Student: How does a nanobody grip a site where a greasy helix face and a neighbouring strand are bordered by charged side chains and exposed backbone? The target is a DUF2922 domain-containing protein from Clostridiaceae.

Target sequence: MANRSLLMNFMNESGRKVSIRLDEIADTVTNQQVSLVMDAIIEKNIFDSTGGDLILKDSAQIISKDIEELQVK

Starting nanobody: QVQLVESGGGLVQAGGSLRLSCAASGFKGPPLIMAWYRQAPGKEREWVAAIFALGRTTKYADSVKGRFTISRDNAKNTVYLQMNSLKPEDTAVYYCYVLSGRQYWGQGTQVTVSA

Co-folded model of the target and the binder:
């Protein structure tokens, strides 16, 4: 079973990309929920950005990781 | 209908601890973000900590990392902020924030840290 992470990418006032990663995302997460969270992060300055406030939603991805245990004994 | 009620503020000496609570009621859907903000006299309101309820991730402002812990009790729909090793610069009104379809703010609770 893959552990799912959400990567949310923003642009800050300096024109640089800033990414925020959420771990252990439920399978039921929708695009609309992600968009609302990203909007709130921007509007409410939820994250410290060293290059200024986050101002634009750039993109978002779900990242899945599969682990295959090898027999080495 | 929707209510956010903060409690747990007060006066404490530097180095001490306080635990803030935010009881949330009246929401129609699950919260997406639960967070704490603070506003010191003469300063703008600033973000302190957040729980991103889409998963199990918490985030902290650099100024409080390692000293403050945000947590939640899903059964009571309550968010906590455990504040340890308090400093005078932590003096502020602390506000609860919830995103659940819409954005909601509490009325604030005063935390005062004396030297």
């Amino acid at each position: 079973m893959a552990n799912r992470s959400l990567l949310m990418n923003f642009m800050n006032e300096s024109g640089r990309k800033v990414s925020i990663r959420l771990d252990e995302i439920a399978d039921t997460v929708t695009n609309q929920q992600v968009s609302l969270v990203m909007d709130a992060i921007i509007e409410k300055n939820i994250f410290d950005s060293t290059g200024g406030d986050l101002i634009l939603k750039d993109s978002a991805q779900i990242i899945s990781k599969d682990i295959e245990e090898l027999q080495v004994k | 209908q929707v209510q956010l009620v903060e409690s747990g503020g007060g006066l404490v000496q530097a180095g001490g601890s306080l635990r803030l609570s935010c009881a949330a009621s009246g929401f129609k859907g699950p919260p997406l973000i639960m967070a704490w903000y603070r506003q010191a006299p003469g300063k703008e309101r600033e973000w302190v900590a957040a729980i991103f309820a889409l998963g199990r991730t918490t985030k902290y402002a650099d100024s409080v990392k390692g000293r403050f812990t945000i947590s939640r009790d899903n059964a009571k729909n309550t968010v906590y902020l455990q504040m340890n090793s308090l400093k005078p610069e932590d003096t502020a009104v602390y506000y609860c924030y919830v995103l659940s379809g819409r954005q909601y703010w509490g009325q604030g609770t005063q935390v005062t840290v004396s030297a």

Tutor: It has to cover the nonpolar surface without stranding the polar groups. At the start, binder L32, I33, W47, F52 and L54 cover a patch that includes target L22, V37, I41 and I46. Binder R56 and T57 hydrogen-bond to the backbone of target D23, while binder Y97, Q103 and W105 gather around target K44. Numbering runs sequentially along each chain, with no antibody scheme. Every structure and effect on binding here comes from computation, not from measurement.

Student: Call the best design so far the incumbent, and make each swap in that binder. What does L99->F do?

Tutor: It is predicted to impair binding severely. L99, in CDR3, only grazes target L36, V37 and A40, and the mutant has no reliable placement. The larger ring may not fit against the helix in this design, but there are no new contacts to confirm that.

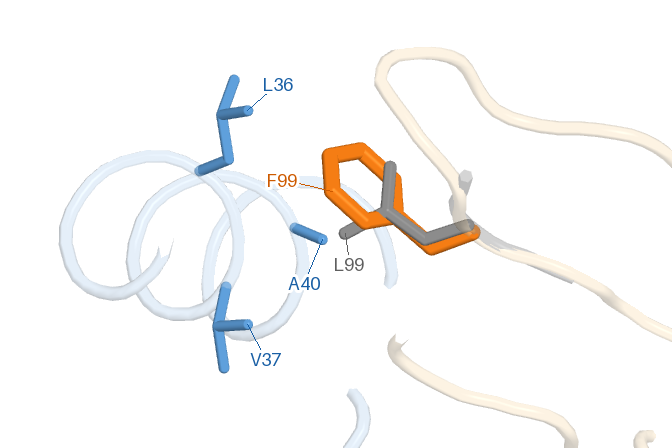
L99->F is overlaid on the earlier pose, with the old side chain gray, the new one orange and target L36, V37 and A40 blue. Here and below, any dashes link polar atoms that lie close in one sampled model; some don't hold up in repeat predictions, and the text doesn't count them.

Student: What about F52->Y in CDR2?

Tutor: Predicted binding is greatly impaired. F52 nestles among target L22, V37 and I41, whereas the tyrosine mutant cannot be placed with confidence. Its added hydroxyl probably has to shed water without finding a partner in that oily patch.

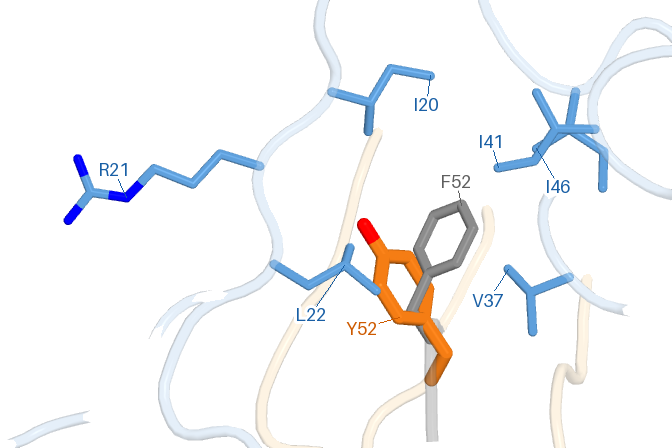
F52->Y is overlaid on the earlier pose beside target I20, R21, L22, V37, I41 and I46.

Student: And K59->P + Y97->L?

Tutor: This pair is also predicted to impair binding sharply. Binder K59 lightly brushes target I20 and R21, and binder Y97 rests against target K44; the mutant has no dependable pose. Proline could distort the binder's strand, and leucine removes a flat ring, but their effects cannot be separated.

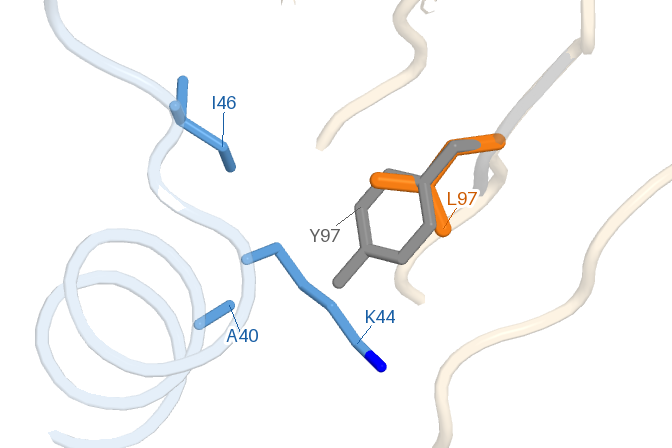
Y97->L is overlaid on the earlier pose near target A40, K44 and I46.

Student: How does R56->T + Q103->D fare?

Tutor: It is predicted to improve binding and becomes the incumbent. T56 keeps the backbone hydrogen bond with target D23 and trades arginine's salt bridge to target E24 for a hydrogen bond. In CDR3, D103 replaces hydrogen bonds to target E43 and K44 with a salt bridge to that lysine. Binder F52 and K59 also gain contact with target F47. The new charge pair plausibly helps, though neither swap is tested alone.

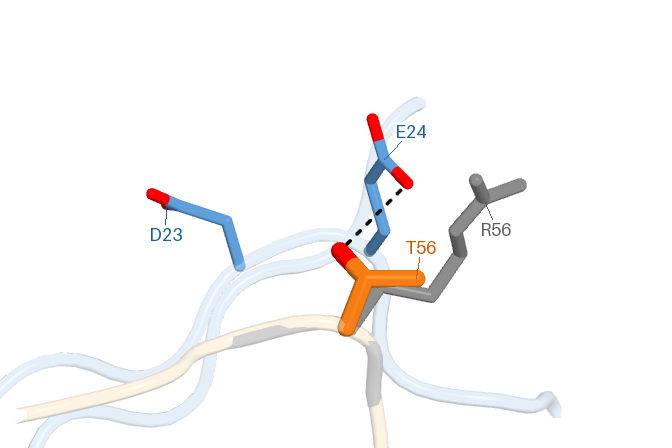
R56->T is shown with target D23 and E24.

Student: From there, what does T56->A + D103->Q do?

Tutor: The prediction is impaired binding, so T56 and D103 stay. Alanine loses the hydrogen bonds with target D23 and E24 and hardly reaches either. Glutamine restores the hydrogen bonds to target E43 and K44 but gives up the salt bridge. Either loss could matter.

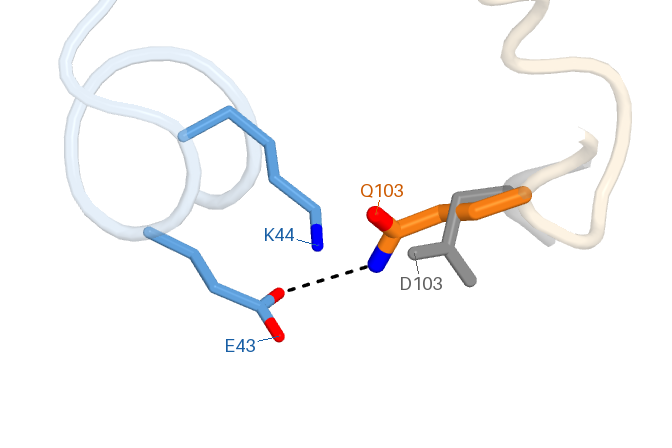
D103->Q is shown with target E43 and K44.

Student: What happens with L32->I + T57->Q?

Tutor: Binding is predicted to be heavily impaired. L32, in CDR1, lies against target Q33, L36 and V37, while isoleucine only skims the latter two. Q57 touches target L22 and D23 but lacks threonine's hydrogen bond to the D23 backbone. A new bond from binder K59 to the backbone of target R21 apparently cannot compensate.

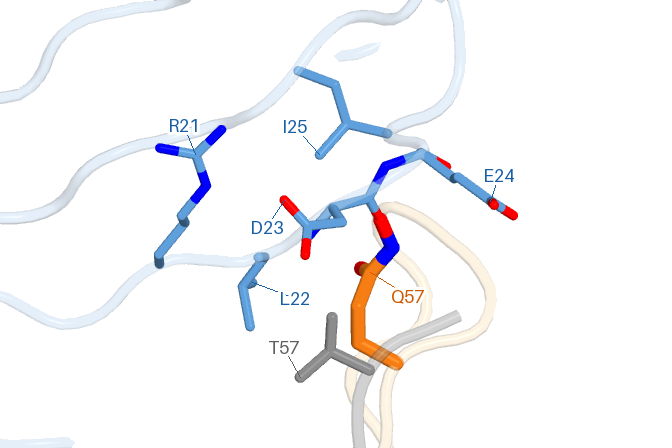
T57->Q is shown along target R21, L22, D23, E24 and I25.

Student: And Y97->I alone?

Tutor: That swap is predicted to impair binding greatly. Tyrosine leans on target K44, but isoleucine makes no lasting target contact, even though binder L99 now reaches that lysine. A broad ring probably supports lysine's long carbon chain better than a short, branched side chain can.

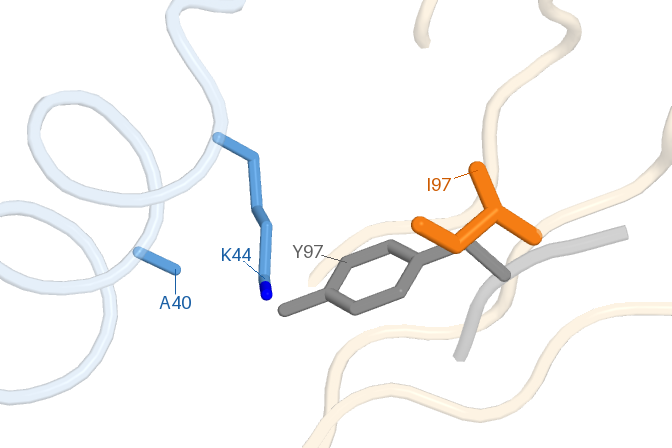
Y97->I is shown with target A40 and K44.

Student: What about K28->T + P31->I in CDR1?

Tutor: Predicted binding improves, and both swaps join the incumbent. Neither position holds a steady contact with the target before or after, so the contacts do not explain the gain. A change in the loop's preferred shape is one possibility.

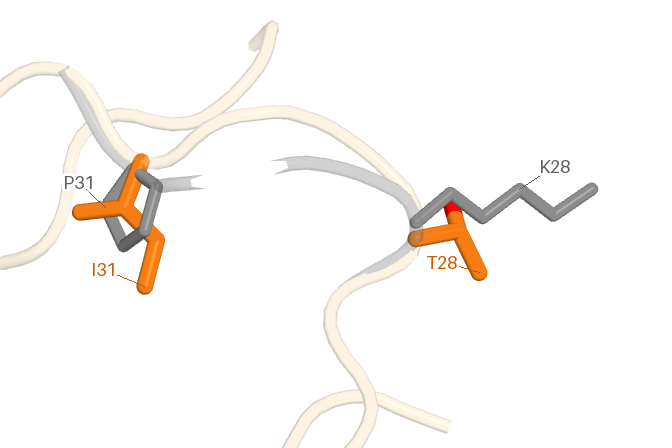
K28->T + P31->I is shown with no target residue near enough to draw.

Student: What does L54->D do in CDR2?

Tutor: It is predicted to impair binding drastically. L54 fits against target V29, Q33, V34 and V37 while its backbone bonds to that of target A26. The mutant finds no trustworthy pose, probably because burying a carboxylate among valines is costly.

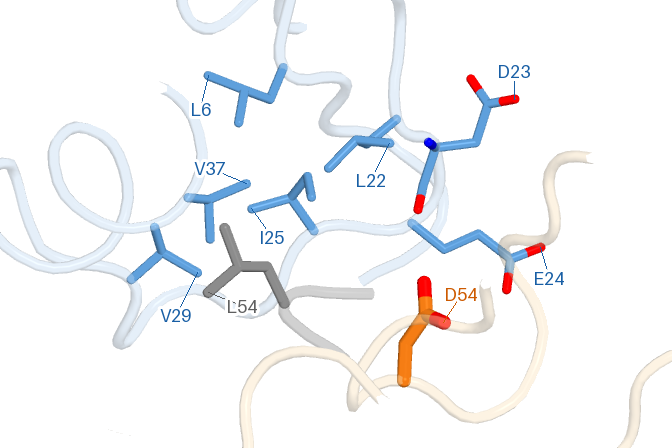
L54->D is overlaid on the earlier pose amid target residues including L6, L22, V29 and V37.

Student: How about T57->I + L99->F?

Tutor: Together they are predicted to impair binding. I57 touches target L22 and D23 but has no hydroxyl to bond with the D23 backbone, and binder T56 loses its bond to target E24. Position 99 shifts its contact from target V37 to L36 and A40. The lost hydrogen bonds are plausible culprits, though this mutant alone cannot assign blame.

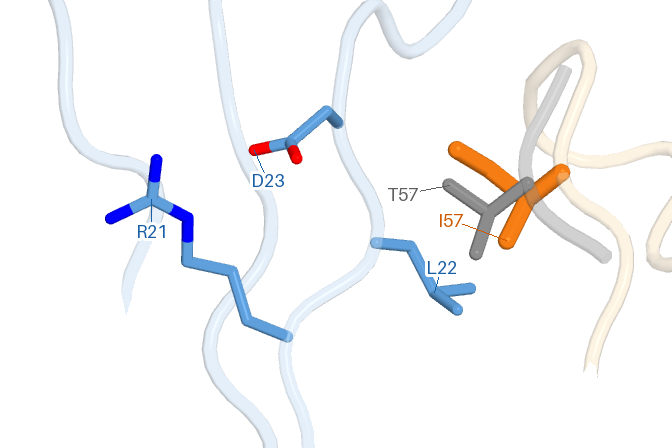
T57->I is shown with target R21, L22 and D23.

Student: And T56->V + Y97->K?

Tutor: A large impairment of binding is predicted. Valine has a backbone bond with target D23 and still touches target E24, but cannot hydrogen-bond to that side chain. K97 scarcely meets target K44, perhaps through charge repulsion. Binder I33 also loses contact with target I46, and binder Y37 and D62 lose their hydrogen bonds to target K44 and D48.

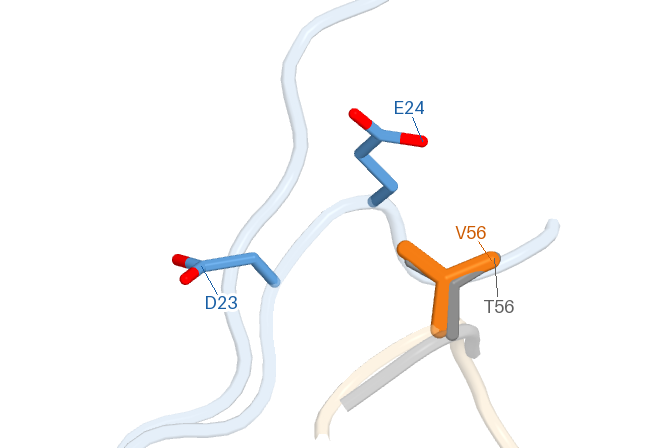
T56->V is shown with target D23 and E24.

Student: What comes of L54->W?

Tutor: It is predicted to impair binding. Tryptophan keeps leucine's contacts, reaches target L6, L22 and I25, and hydrogen-bonds to target Q33. Elsewhere, binder K59 gains a bond to the backbone of target R21, while binder T56 loses its bond to target E24. The bulk may strain the loop; touching more need not mean fitting better.

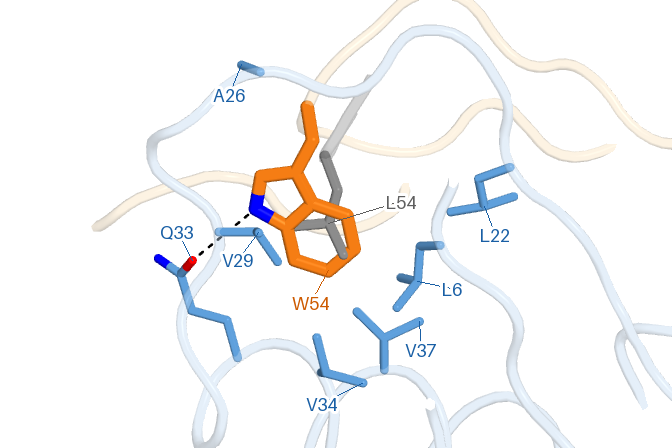
L54->W is shown among target L6, L22, A26, V29, Q33, V34 and V37.

Student: What about Y97->D?

Tutor: Modelled binding is severely impaired, although aspartate forms a salt bridge with target K44. The ring's contact with that lysine is gone, and a charge pair here seems a poor substitute for it.

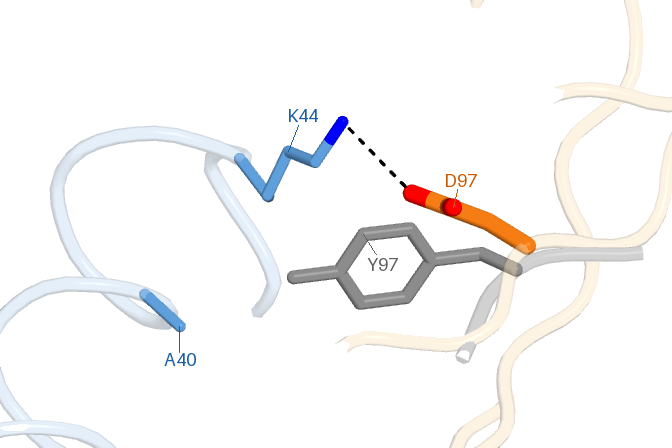
Y97->D is shown with target A40 and K44.

Student: And F52->R + T57->I?

Tutor: This mutant is predicted to impair binding greatly and has no credible placement. In the incumbent, F52 contacts target L22, V37, I41 and F47, and T57 bonds to the backbone of target D23. Arginine would bring charge into a nonpolar patch while isoleucine removes the hydroxyl, so both may contribute.

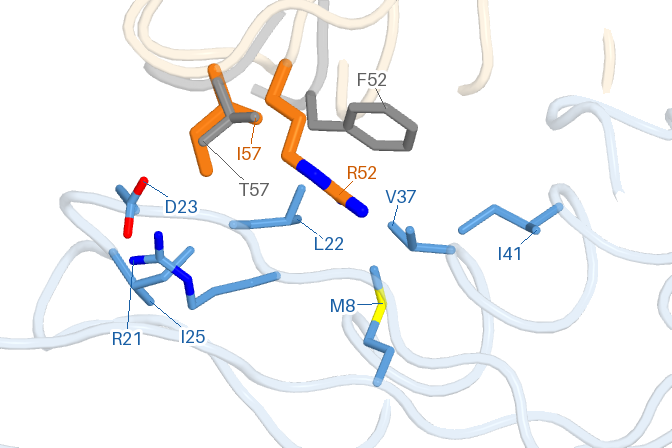
F52->R + T57->I is overlaid on the earlier pose near target residues including L22, D23, V37 and I41.

Student: How does G55->D fare?

Tutor: Predicted binding is impaired. Glycine sits lightly beside target D23, E24 and I25. Aspartate adds contact with target L22 and a bond to the D23 backbone, but binder L54, while gaining target L22, loses target V29 and V37 and its backbone bond with A26. The new side chain seems to unseat its neighbour.

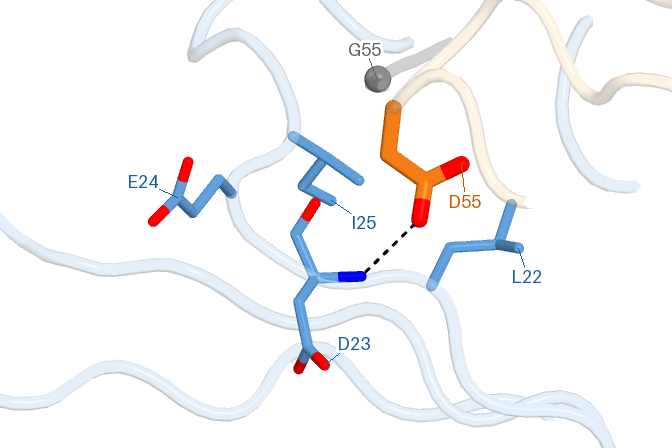
G55->D is shown with target L22, D23, E24 and I25.

Student: What does L99->F do alone on the present incumbent?

Tutor: Here it is predicted to improve binding, and it is kept. Leucine touches target V37, whereas phenylalanine lies across target L36 and A40. Binder L54, D62 and W105 gain contact with target L22, D48 and K44 respectively, while binder L32 and Y37 ease away from target L36 and K44.

The same swap scores badly in the starting design, so the intervening swaps presumably let the ring settle, though which ones is unclear. This result also points to T57->I as the liability in T57->I + L99->F.

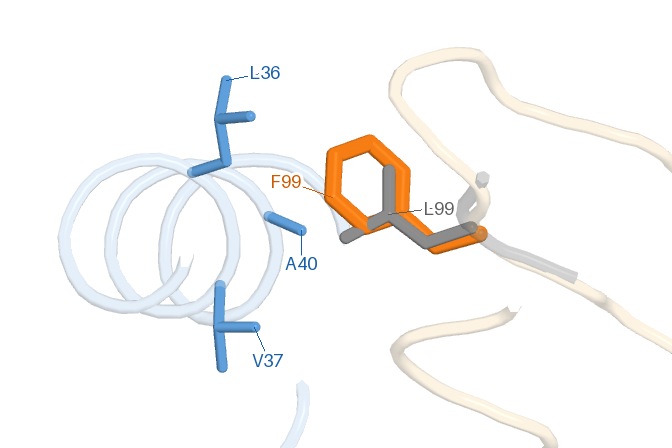
L99->F is shown with target L36, V37 and A40.

Student: What about G55->A + F99->W?

Tutor: The pair is predicted to impair binding. Alanine meets target L22 and I25, while binder L54 loses its contact with that L22. Tryptophan retains target L36 and A40 and adds a hydrogen bond to the L36 backbone. Crowding at either position could be responsible.

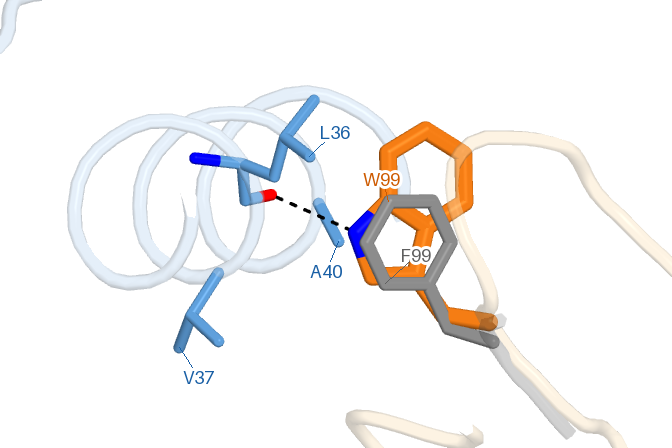
F99->W is shown with target L36, V37 and A40.

Student: And L54->E + G55->L?

Tutor: Binding is predicted to be sharply impaired, with no reliable pose. Glutamate would put charge where L54 meets target L22, V29, V34 and V37, and leucine adds bulk where glycine just skirts the target. Either could disrupt the fit of CDR2.

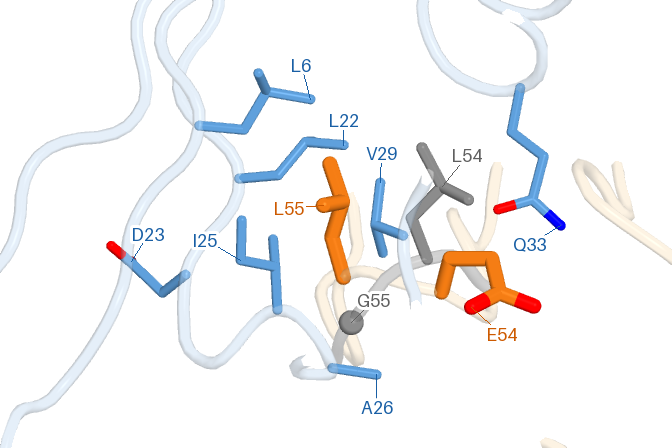
L54->E + G55->L is overlaid on the earlier pose near target residues including L22, I25, A26 and V29.

Student: Which design comes out best overall?

Tutor: The one carrying K28->T + P31->I + R56->T + L99->F + Q103->D. It is predicted to bind far better than the start, with a confidently modelled interface.

Final nanobody: QVQLVESGGGLVQAGGSLRLSCAASGFTGPILIMAWYRQAPGKEREWVAAIFALGTTTKYADSVKGRFTISRDNAKNTVYLQMNSLKPEDTAVYYCYVFSGRDYWGQGTQVTVSA

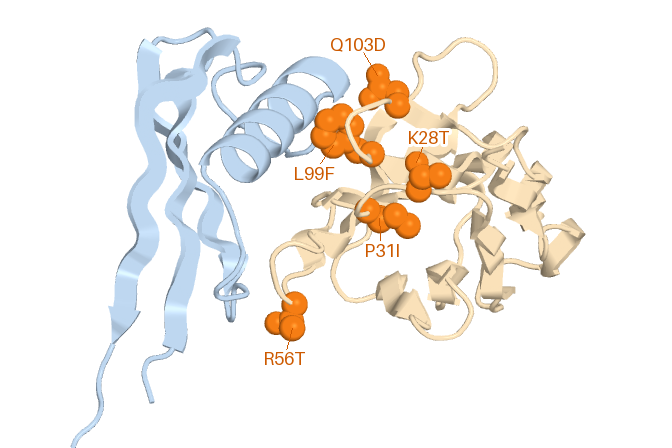
The final complex shows the target in pale blue and the binder in pale orange, with side chains that differ from the start as orange spheres.

Student: So what does this target want from a binder?

Tutor: The predictions favor a closely fitted nonpolar centre. Binder F52 and L54 cover the patch around target L22 and V37, flanked by binder L32, I33 and W47. Phenylalanine at binder 99 suits target L36 and A40, though its benefit depends on the rest of the sequence.

At the polar edge, they favor small hydroxyl-bearing side chains, binder T56 and T57, bonding to target E24 and the D23 backbone, with glycine kept at binder 55. Target K44 is best served by the aromatic ring of binder Y97, with binder Y37, W105 and an acidic D103 nearby. D103 is supported only together with T56, and binder T28 and I31 only as a pair with no steady target contact.

The predictions argue against polar or charged groups at binder 52 and 54, extra bulk at 54 or 55, losing the hydroxyl at 57, and trading the ring at 97 for an aliphatic or charged side chain, even one that makes a salt bridge.